The target is the protein NrdI from Bacillus.

Target sequence: MLITYDSLTGNVKRFVDKITNNKYINIKKITEDTIITEPFIHITYTIGFGEVPKLTQVFIHNNKELLRGICSSGNKNWGNNFGLAADKIANQYNVPILLKFELAGTDSDLATFLQEVKFIDNQHKQYS

Starting minibinder sequence: MSEREFREAARLMAEGIRRARRLSGSNDPREFVRWFNVYAGGRELEPATLRRVLRRGRRIARQ

Folding the sequences together gives this model.
Amino acid sequence: MLITYDSLTGNVKRFVDKITNNKYINIKKITEDTIITEPFIHITYTIGFGEVPKLTQVFIHNNKELLRGICSSGNKNWGNNFGLAADKIANQYNVPILLKFELAGTDSDLATFLQEVKFIDNQHKQYS
Amino acid sequence: MSEREFREAARLMAEGIRRARRLSGSNDPREFVRWFNVYAGGRELEPATLRRVLRRGRRIARQ
Repeated sequence: MLITYDSLTGNVKRFVDKITNNKYINIKKITEDTIITEPFIHITYTIGFGEVPKLTQVFIHNNKELLRGICSSGNKNWGNNFGLAADKIANQYNVPILLKFELAGTDSDLATFLQEVKFIDNQHKQYS
Repeated sequence: MSEREFREAARLMAEGIRRARRLSGSNDPREFVRWFNVYAGGRELEPATLRRVLRRGRRIARQ
């Protein structure tokens, strides 16, 4: 399964850097010009009052047909706005939310994420 | 939809509800249905049938 990510302050990068020695997962940092040709799950961060980063907005729009799920970092100091970027993407593109994690996440957050990625990947392959 | 198919759909919906709550804290029925569709291969149900499946799935998820 391909995992794409967007990171501003390094929280998402630190989360994905925890993924080591996993032959079933490929990690890609997005740019404006990134084109995806296989099913993928995207990890974003949340801006301010629950906004989706502009780079993530453009990237997902251009690659929406292959998006299979969304994950977001957040800061619980934002209360009800914690991880709302994931909710906005889920509602706009009709994909499930795999995880919301605080800041760079914990080892438990990573374990949960990898379990859900494997589940989605298995469902995709079972129908392919 | 047969009674057997309905009970299976309701179990899959209950699993979707549990995942939505665990993974994102969501109580939004749209998120329940998104997870349900992962299990069901994306087959659309008639709206009335989907409401029945959702109602039964919520009951199962509370147990």

All structures and binding outcomes described here are computed predictions, not measurements.

The first round replaces Leu23, in the binder's first helix, with lysine, and Leu23→Lys gives a large predicted loss in affinity. In the starting design, which serves as the parent, the leucine lies against target Leu98 and Glu116 and shares a main-chain hydrogen bond with target Lys100. The variant has no reliable placement on NrdI. Lysine could in principle pair with the glutamate, but putting a charge where two leucines meet probably costs more than that would return.

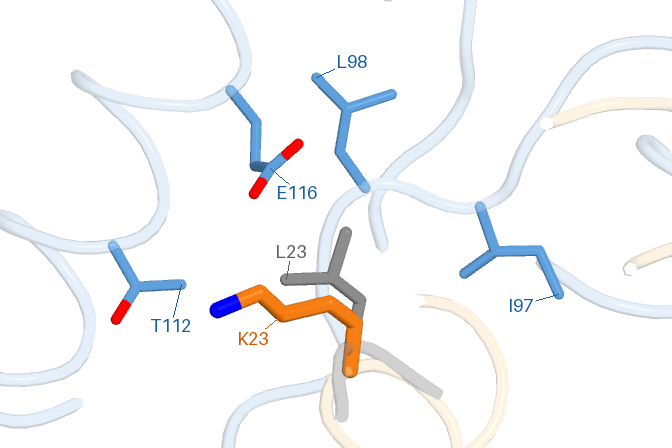
Binder Leu23→Lys, with the old side chain in gray, the new one in orange, and target Ile97, Leu98, Thr112 and Glu116 in blue. Here and below, any dashes link polar atoms that lie close in one sampled model; the discussion ignores those that don't recur across predictions.

Next comes Arg22→Lys, one position earlier in the same helix, and predicted affinity worsens. The arginine forms a salt bridge with target Glu116, whereas the lysine makes no consistent contact, and binder Arg19 also loses its packing against target Phe119. Since the charge is unchanged, arginine's longer reach and broad guanidinium group seem to be what count.

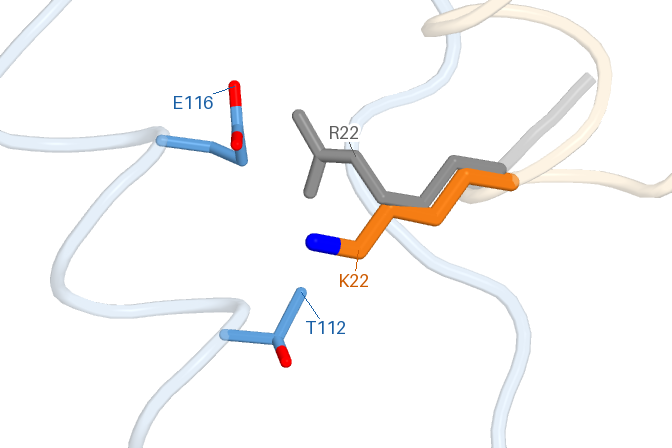
Binder Arg22→Lys beside target Thr112 and Glu116.

The Tyr39→Gln substitution, in the binder's second helix, is predicted to compromise affinity severely. The parent's tyrosine ring rests on target Phe119, and with glutamine the binder finds no convincing bound position. A polar amide may be a poor neighbor for that phenylalanine, although this round alone cannot separate the cost of adding the amide from the effect of removing the ring.

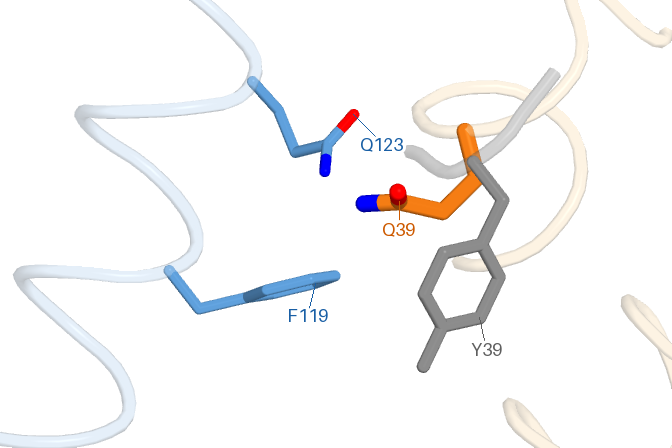
Binder Tyr39→Gln, laid onto the parent's pose, with target Phe119 and Gln123.

The model says Trp35→Tyr, also in the second helix, greatly weakens the interface. The tryptophan covers a hydrophobic patch made of target Pro96, Leu98, Phe119 and Ile120, and the tyrosine variant cannot be placed with any certainty. Aromatic character alone appears insufficient: a smaller ring tipped with a hydroxyl probably cannot fill the site as the indole does.

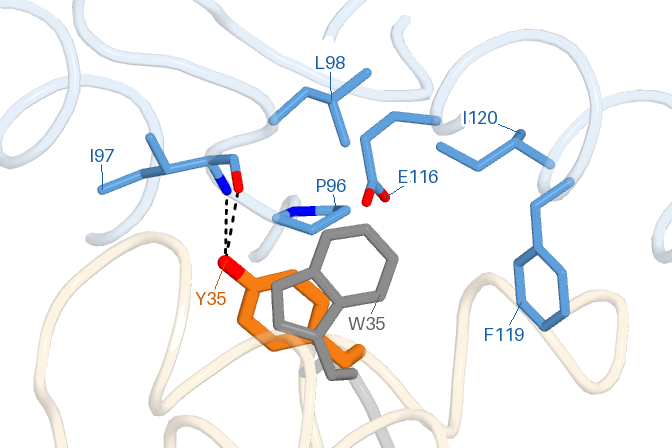
Binder Trp35→Tyr among target residues including Pro96, Leu98, Phe119 and Ile120.

The variant Arg34→Ala, still made on the starting design, shows a loss in computed affinity. From the second helix, this arginine hydrogen-bonds to target Asn91 and to the backbone of target Ala90 and Val95, while lying along Ala90 and the target loop from Asn94 to Pro96. With alanine, the bound arrangement becomes uncertain. A methyl group can supply neither those hydrogen bonds nor that length of contact, which likely accounts for the loss.

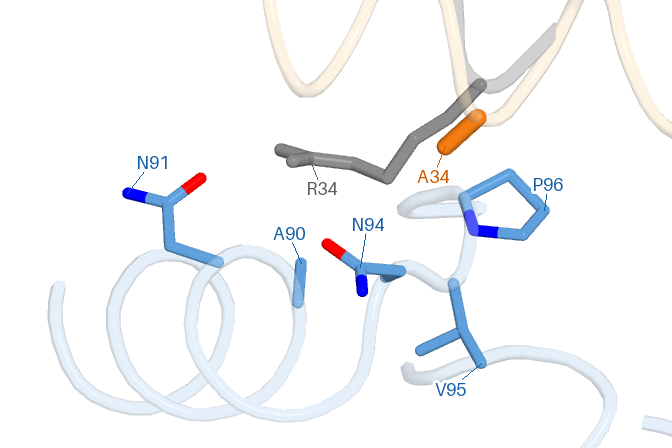
Binder Arg34→Ala with target Ala90, Asn91, Asn94, Val95 and Pro96.

With Tyr39→Ala in the second helix, predicted affinity improves. The ring's packing against target Phe119 goes, and alanine only grazes target Phe119 and Gln123, but neighboring binder Val38 gains a contact with target Pro96. Removing bulk may let the helix settle more comfortably, and alanine favors a helix without bringing the polar group that glutamine does. This variant becomes the parent.

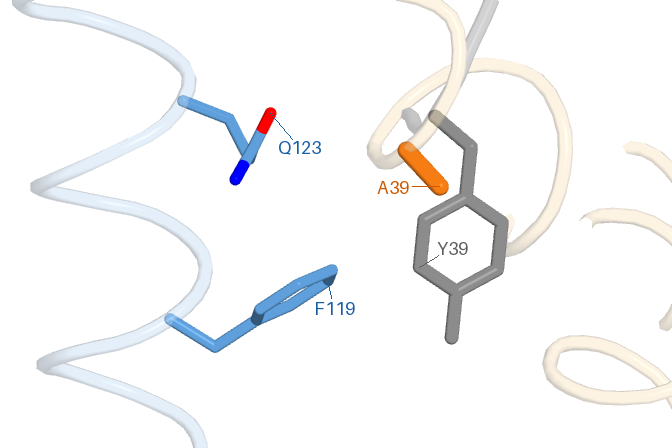
Binder Tyr39→Ala beside target Phe119 and Gln123.

The Arg34→Ala substitution, now made on the Ala39 parent, is expected to cut affinity sharply. Here the arginine hydrogen-bonds to target Asn91, Asn94 and the Ala90 backbone, and still runs along the target loop through Pro96. Once again the alanine variant has no well-defined pose, so the change at binder position 39 does not appear to make this network dispensable.

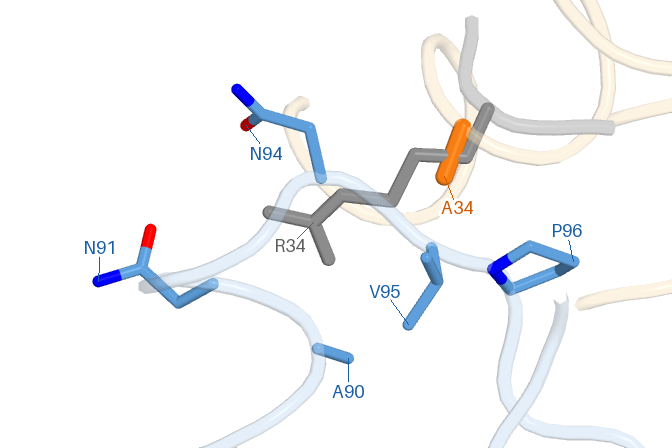
Arg34→Ala in the Ala39 binder, with target Ala90, Asn91, Asn94, Val95 and Pro96.

In the model, Glu31→Met, early in the second helix, greatly strengthens the interface. The glutamate lies against target Pro96 and Ile97 and hydrogen-bonds to the backbone of the latter. Methionine keeps the packing and gives up the hydrogen bond, and binder Val38 loses its contact with target Pro96. The benefit therefore seems to come from better-matched chemistry: a flexible, nonpolar side chain can cover proline and isoleucine without the cost of stripping water from a carboxylate. Met31 is carried forward with Ala39 in the new parent.

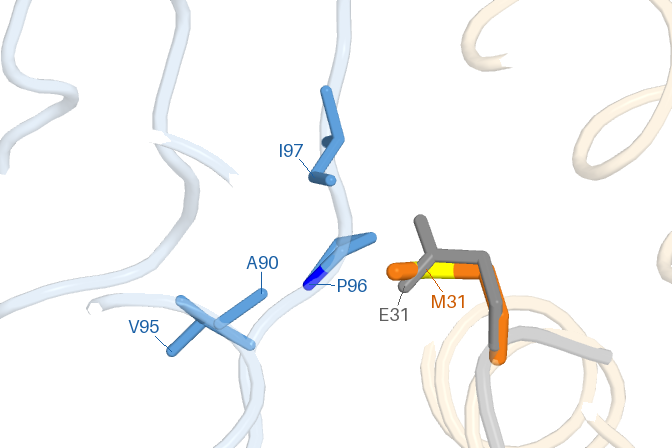
Binder Glu31→Met with target Ala90, Val95, Pro96 and Ile97.

The variant Arg30→Ile, near the start of the second helix, gives a large loss in predicted affinity. The arginine only brushes target Asn91, and the isoleucine only brushes target Asn94, so the contacts do not explain the result. A β-branched hydrophobic residue may suit this end of the helix poorly, or the positive charge may matter.

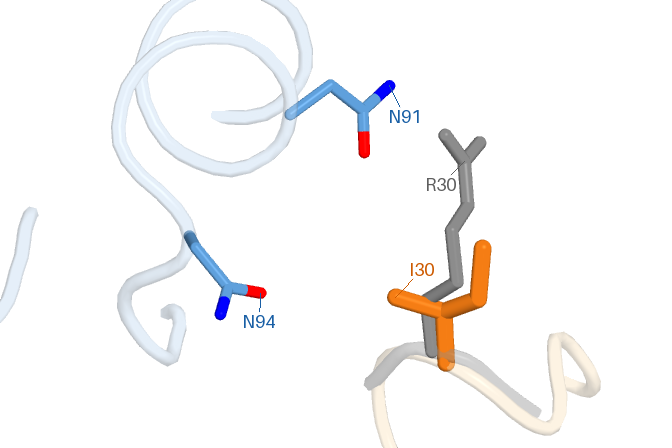
Binder Arg30→Ile near target Asn91 and Asn94.

The next round makes Ser24→Trp in the first helix, and modelled affinity falls steeply. The parent's serine sits against target Ile97, while the tryptophan variant settles into no dependable pose. The helix probably passes too close to the target loop here to leave room for an indole.

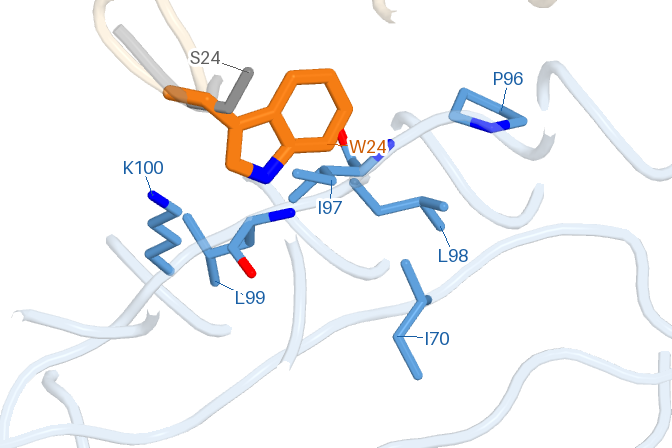
Binder Ser24→Trp, laid onto the parent's pose, with target Ile70 and the target stretch from Pro96 to Lys100.

The Arg34→Leu substitution in the second helix is predicted to compromise affinity badly. Leucine still touches target Asn94 and Val95, but the packing against target Ala90 and Pro96 is gone, as are the hydrogen bonds to target Ala90, Asn91 and Asn94. Taken with the alanine results, this suggests that the site needs both the length of arginine and its polar tip.

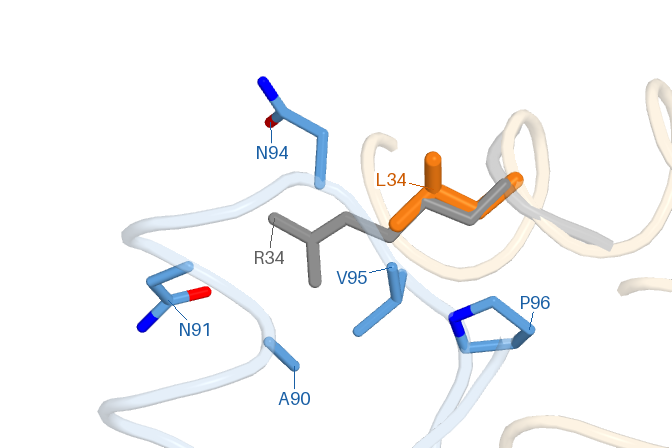
Binder Arg34→Leu with target Ala90, Asn91, Asn94, Val95 and Pro96.

According to the model, Ala39→Tyr, which restores the starting residue, weakens the interface considerably. Where alanine scarcely reaches target Phe119 and Gln123, tyrosine leans on Phe119 and adds a backbone hydrogen bond with target Tyr127. Meanwhile, binder Val38 loses its contact with target Ile120. As in the earlier comparison of these residues, the ring seems to make its own contacts at the expense of its neighbor's fit, and Ala39 stays.

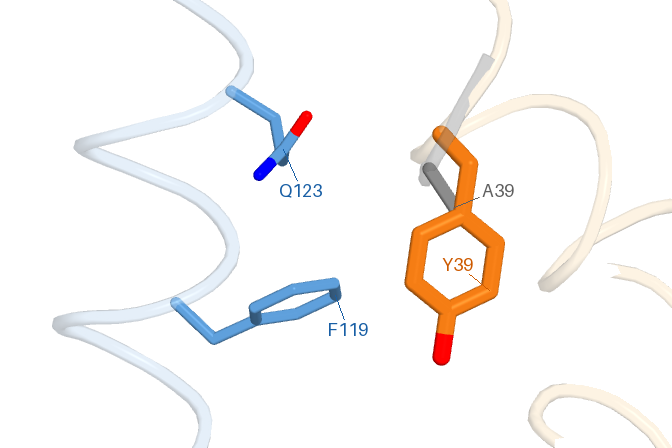
Binder Ala39→Tyr beside target Phe119 and Gln123.

The variant Arg30→Lys shows essentially no change in computed affinity. The arginine's glancing contact with target Asn91 disappears, and lysine finds no lasting partner, so that contact probably contributes little. Set beside the isoleucine result, this suggests a preference for a flexible, positively charged residue that sits well in a helix. The parent keeps Arg30.

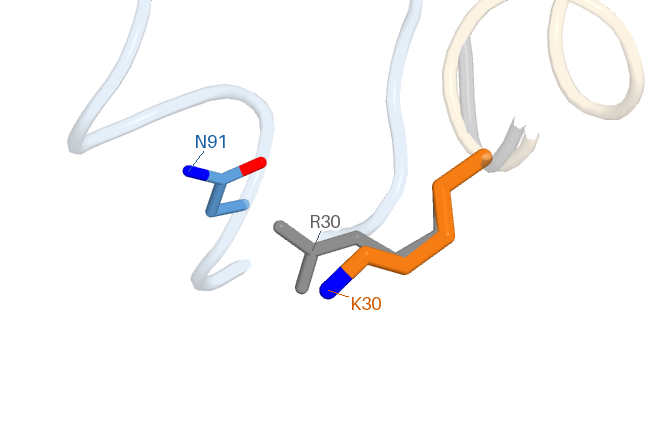
Binder Arg30→Lys near target Asn91.

With Asp28→Leu, in the loop between the binder's first and second helices, predicted affinity is far worse. The aspartate makes only marginal contact with target Asn91, too little to explain why the leucine variant lacks a reliable pose. Aspartate just ahead of a helix often caps it by accepting hydrogen bonds from exposed backbone amides. Leucine cannot do this, so the damage may be to the binder's own shape.

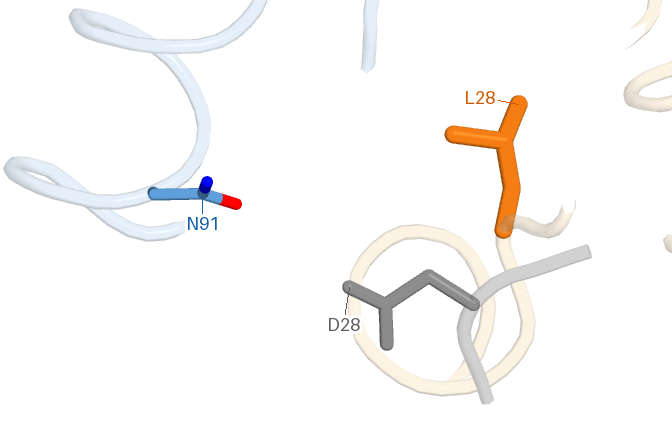
Binder Asp28→Leu, laid onto the parent's pose, near target Asn91.

The Val38→Met substitution in the second helix lowers expected affinity. Valine nestles against target Phe119, Ile120 and Gln123. Methionine keeps the latter two and reaches target Pro96, but loses the phenylalanine. A compact, branched side chain seems to fit this face of the target helix better than a longer one that must give up more freedom on binding.

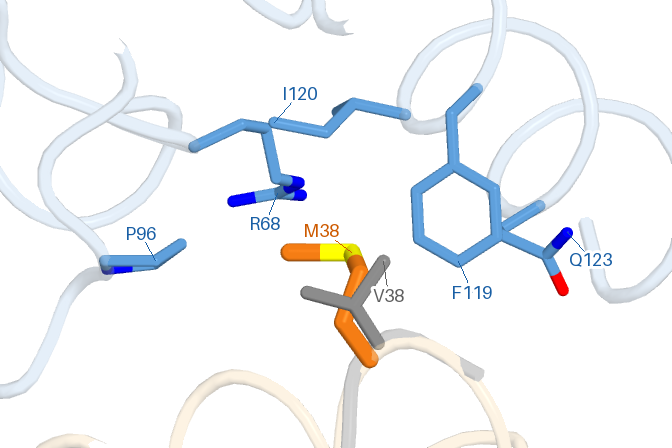
Binder Val38→Met with target Arg68, Pro96, Phe119, Ile120 and Gln123.

The model has Ser24→Ile, in the first helix, weakening the interface by a wide margin. Isoleucine retains the serine's contact with target Ile97 and adds one with target Leu99, so the contacts alone do not account for the drop. Together with the tryptophan result, it suggests a size limit, with extra bulk disturbing the way the helix meets the target loop.

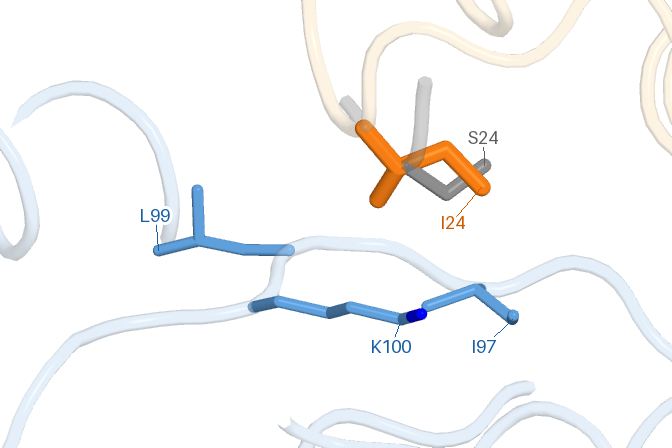
Binder Ser24→Ile with target Ile97, Leu99 and Lys100.

The variant Glu44→Pro, in the loop after the binder's second helix, brings a large predicted loss in affinity. The glutamate has no persistent contact with NrdI, yet the proline variant cannot be positioned convincingly. The cause is presumably indirect: proline restricts the backbone and removes an amide hydrogen, either of which could distort the loop and the fold around it.

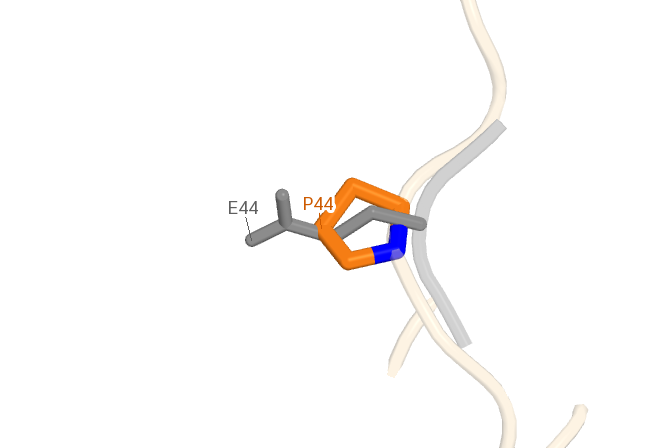
Binder Glu44→Pro, laid onto the parent's pose, with no target residue close enough to be drawn.

For Trp35→Met in the second helix, computed affinity worsens sharply. The parent's indole spans target Pro96, Leu98, Phe119 and Ile120, and with methionine no clear binding mode emerges. Tyrosine keeps aromatic character and methionine keeps hydrophobicity, yet neither stands in for tryptophan, which points to the broad, rigid surface of the indole as the important feature.

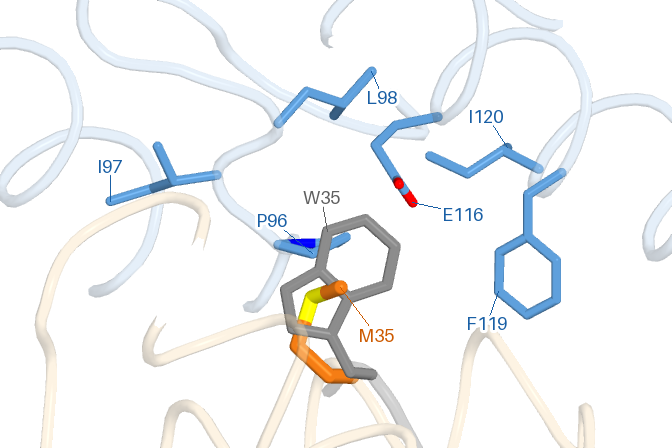
Binder Trp35→Met, laid onto the parent's pose, among target residues including Pro96, Leu98, Phe119 and Ile120.

The best design of the series carries Glu31→Met and Tyr39→Ala. Its predicted binding is far better than that of the starting design, and its interface is modelled with confidence.

Final sequence: MSEREFREAARLMAEGIRRARRLSGSNDPRMFVRWFNVAAGGRELEPATLRRVLRRGRRIARQ

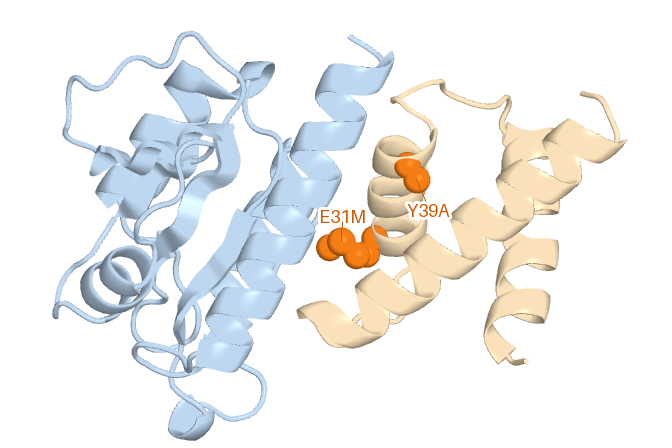
The whole final complex, with the target in pale blue, the binder in pale orange, and the changed binder side chains, Met31 and Ala39, as orange spheres.

Against NrdI, the predictions favor a binder whose second helix presents a hydrophobic face with a polar anchor beside it. Binder Trp35 is central, covering target Pro96, Leu98, Phe119 and Ile120. On one side, position 31 does better with nonpolar methionine than with glutamate against target Pro96 and Ile97. On the other, position 38 prefers compact valine against target Phe119, Ile120 and Gln123, with a small alanine next to it at 39. Binder Arg34 is the anchor, reaching along the target loop to hydrogen-bond with target Asn91, Asn94 and the Ala90 backbone. From the first helix, the favored arrangement has Leu23 against target Leu98, a small Ser24 against target Ile97, and Arg19 and Arg22 in salt bridges with target Glu116.

The predictions disfavor smaller replacements for binder Trp35 or Arg34, lysine at 22 or 23, and added bulk at 24, 38 or 39, even when it brings new contacts. They also argue for care at binder positions that hardly meet the target: position 30 accepts lysine but not isoleucine, and the loops fare much better with Asp28 and Glu44 than with leucine and proline in their places.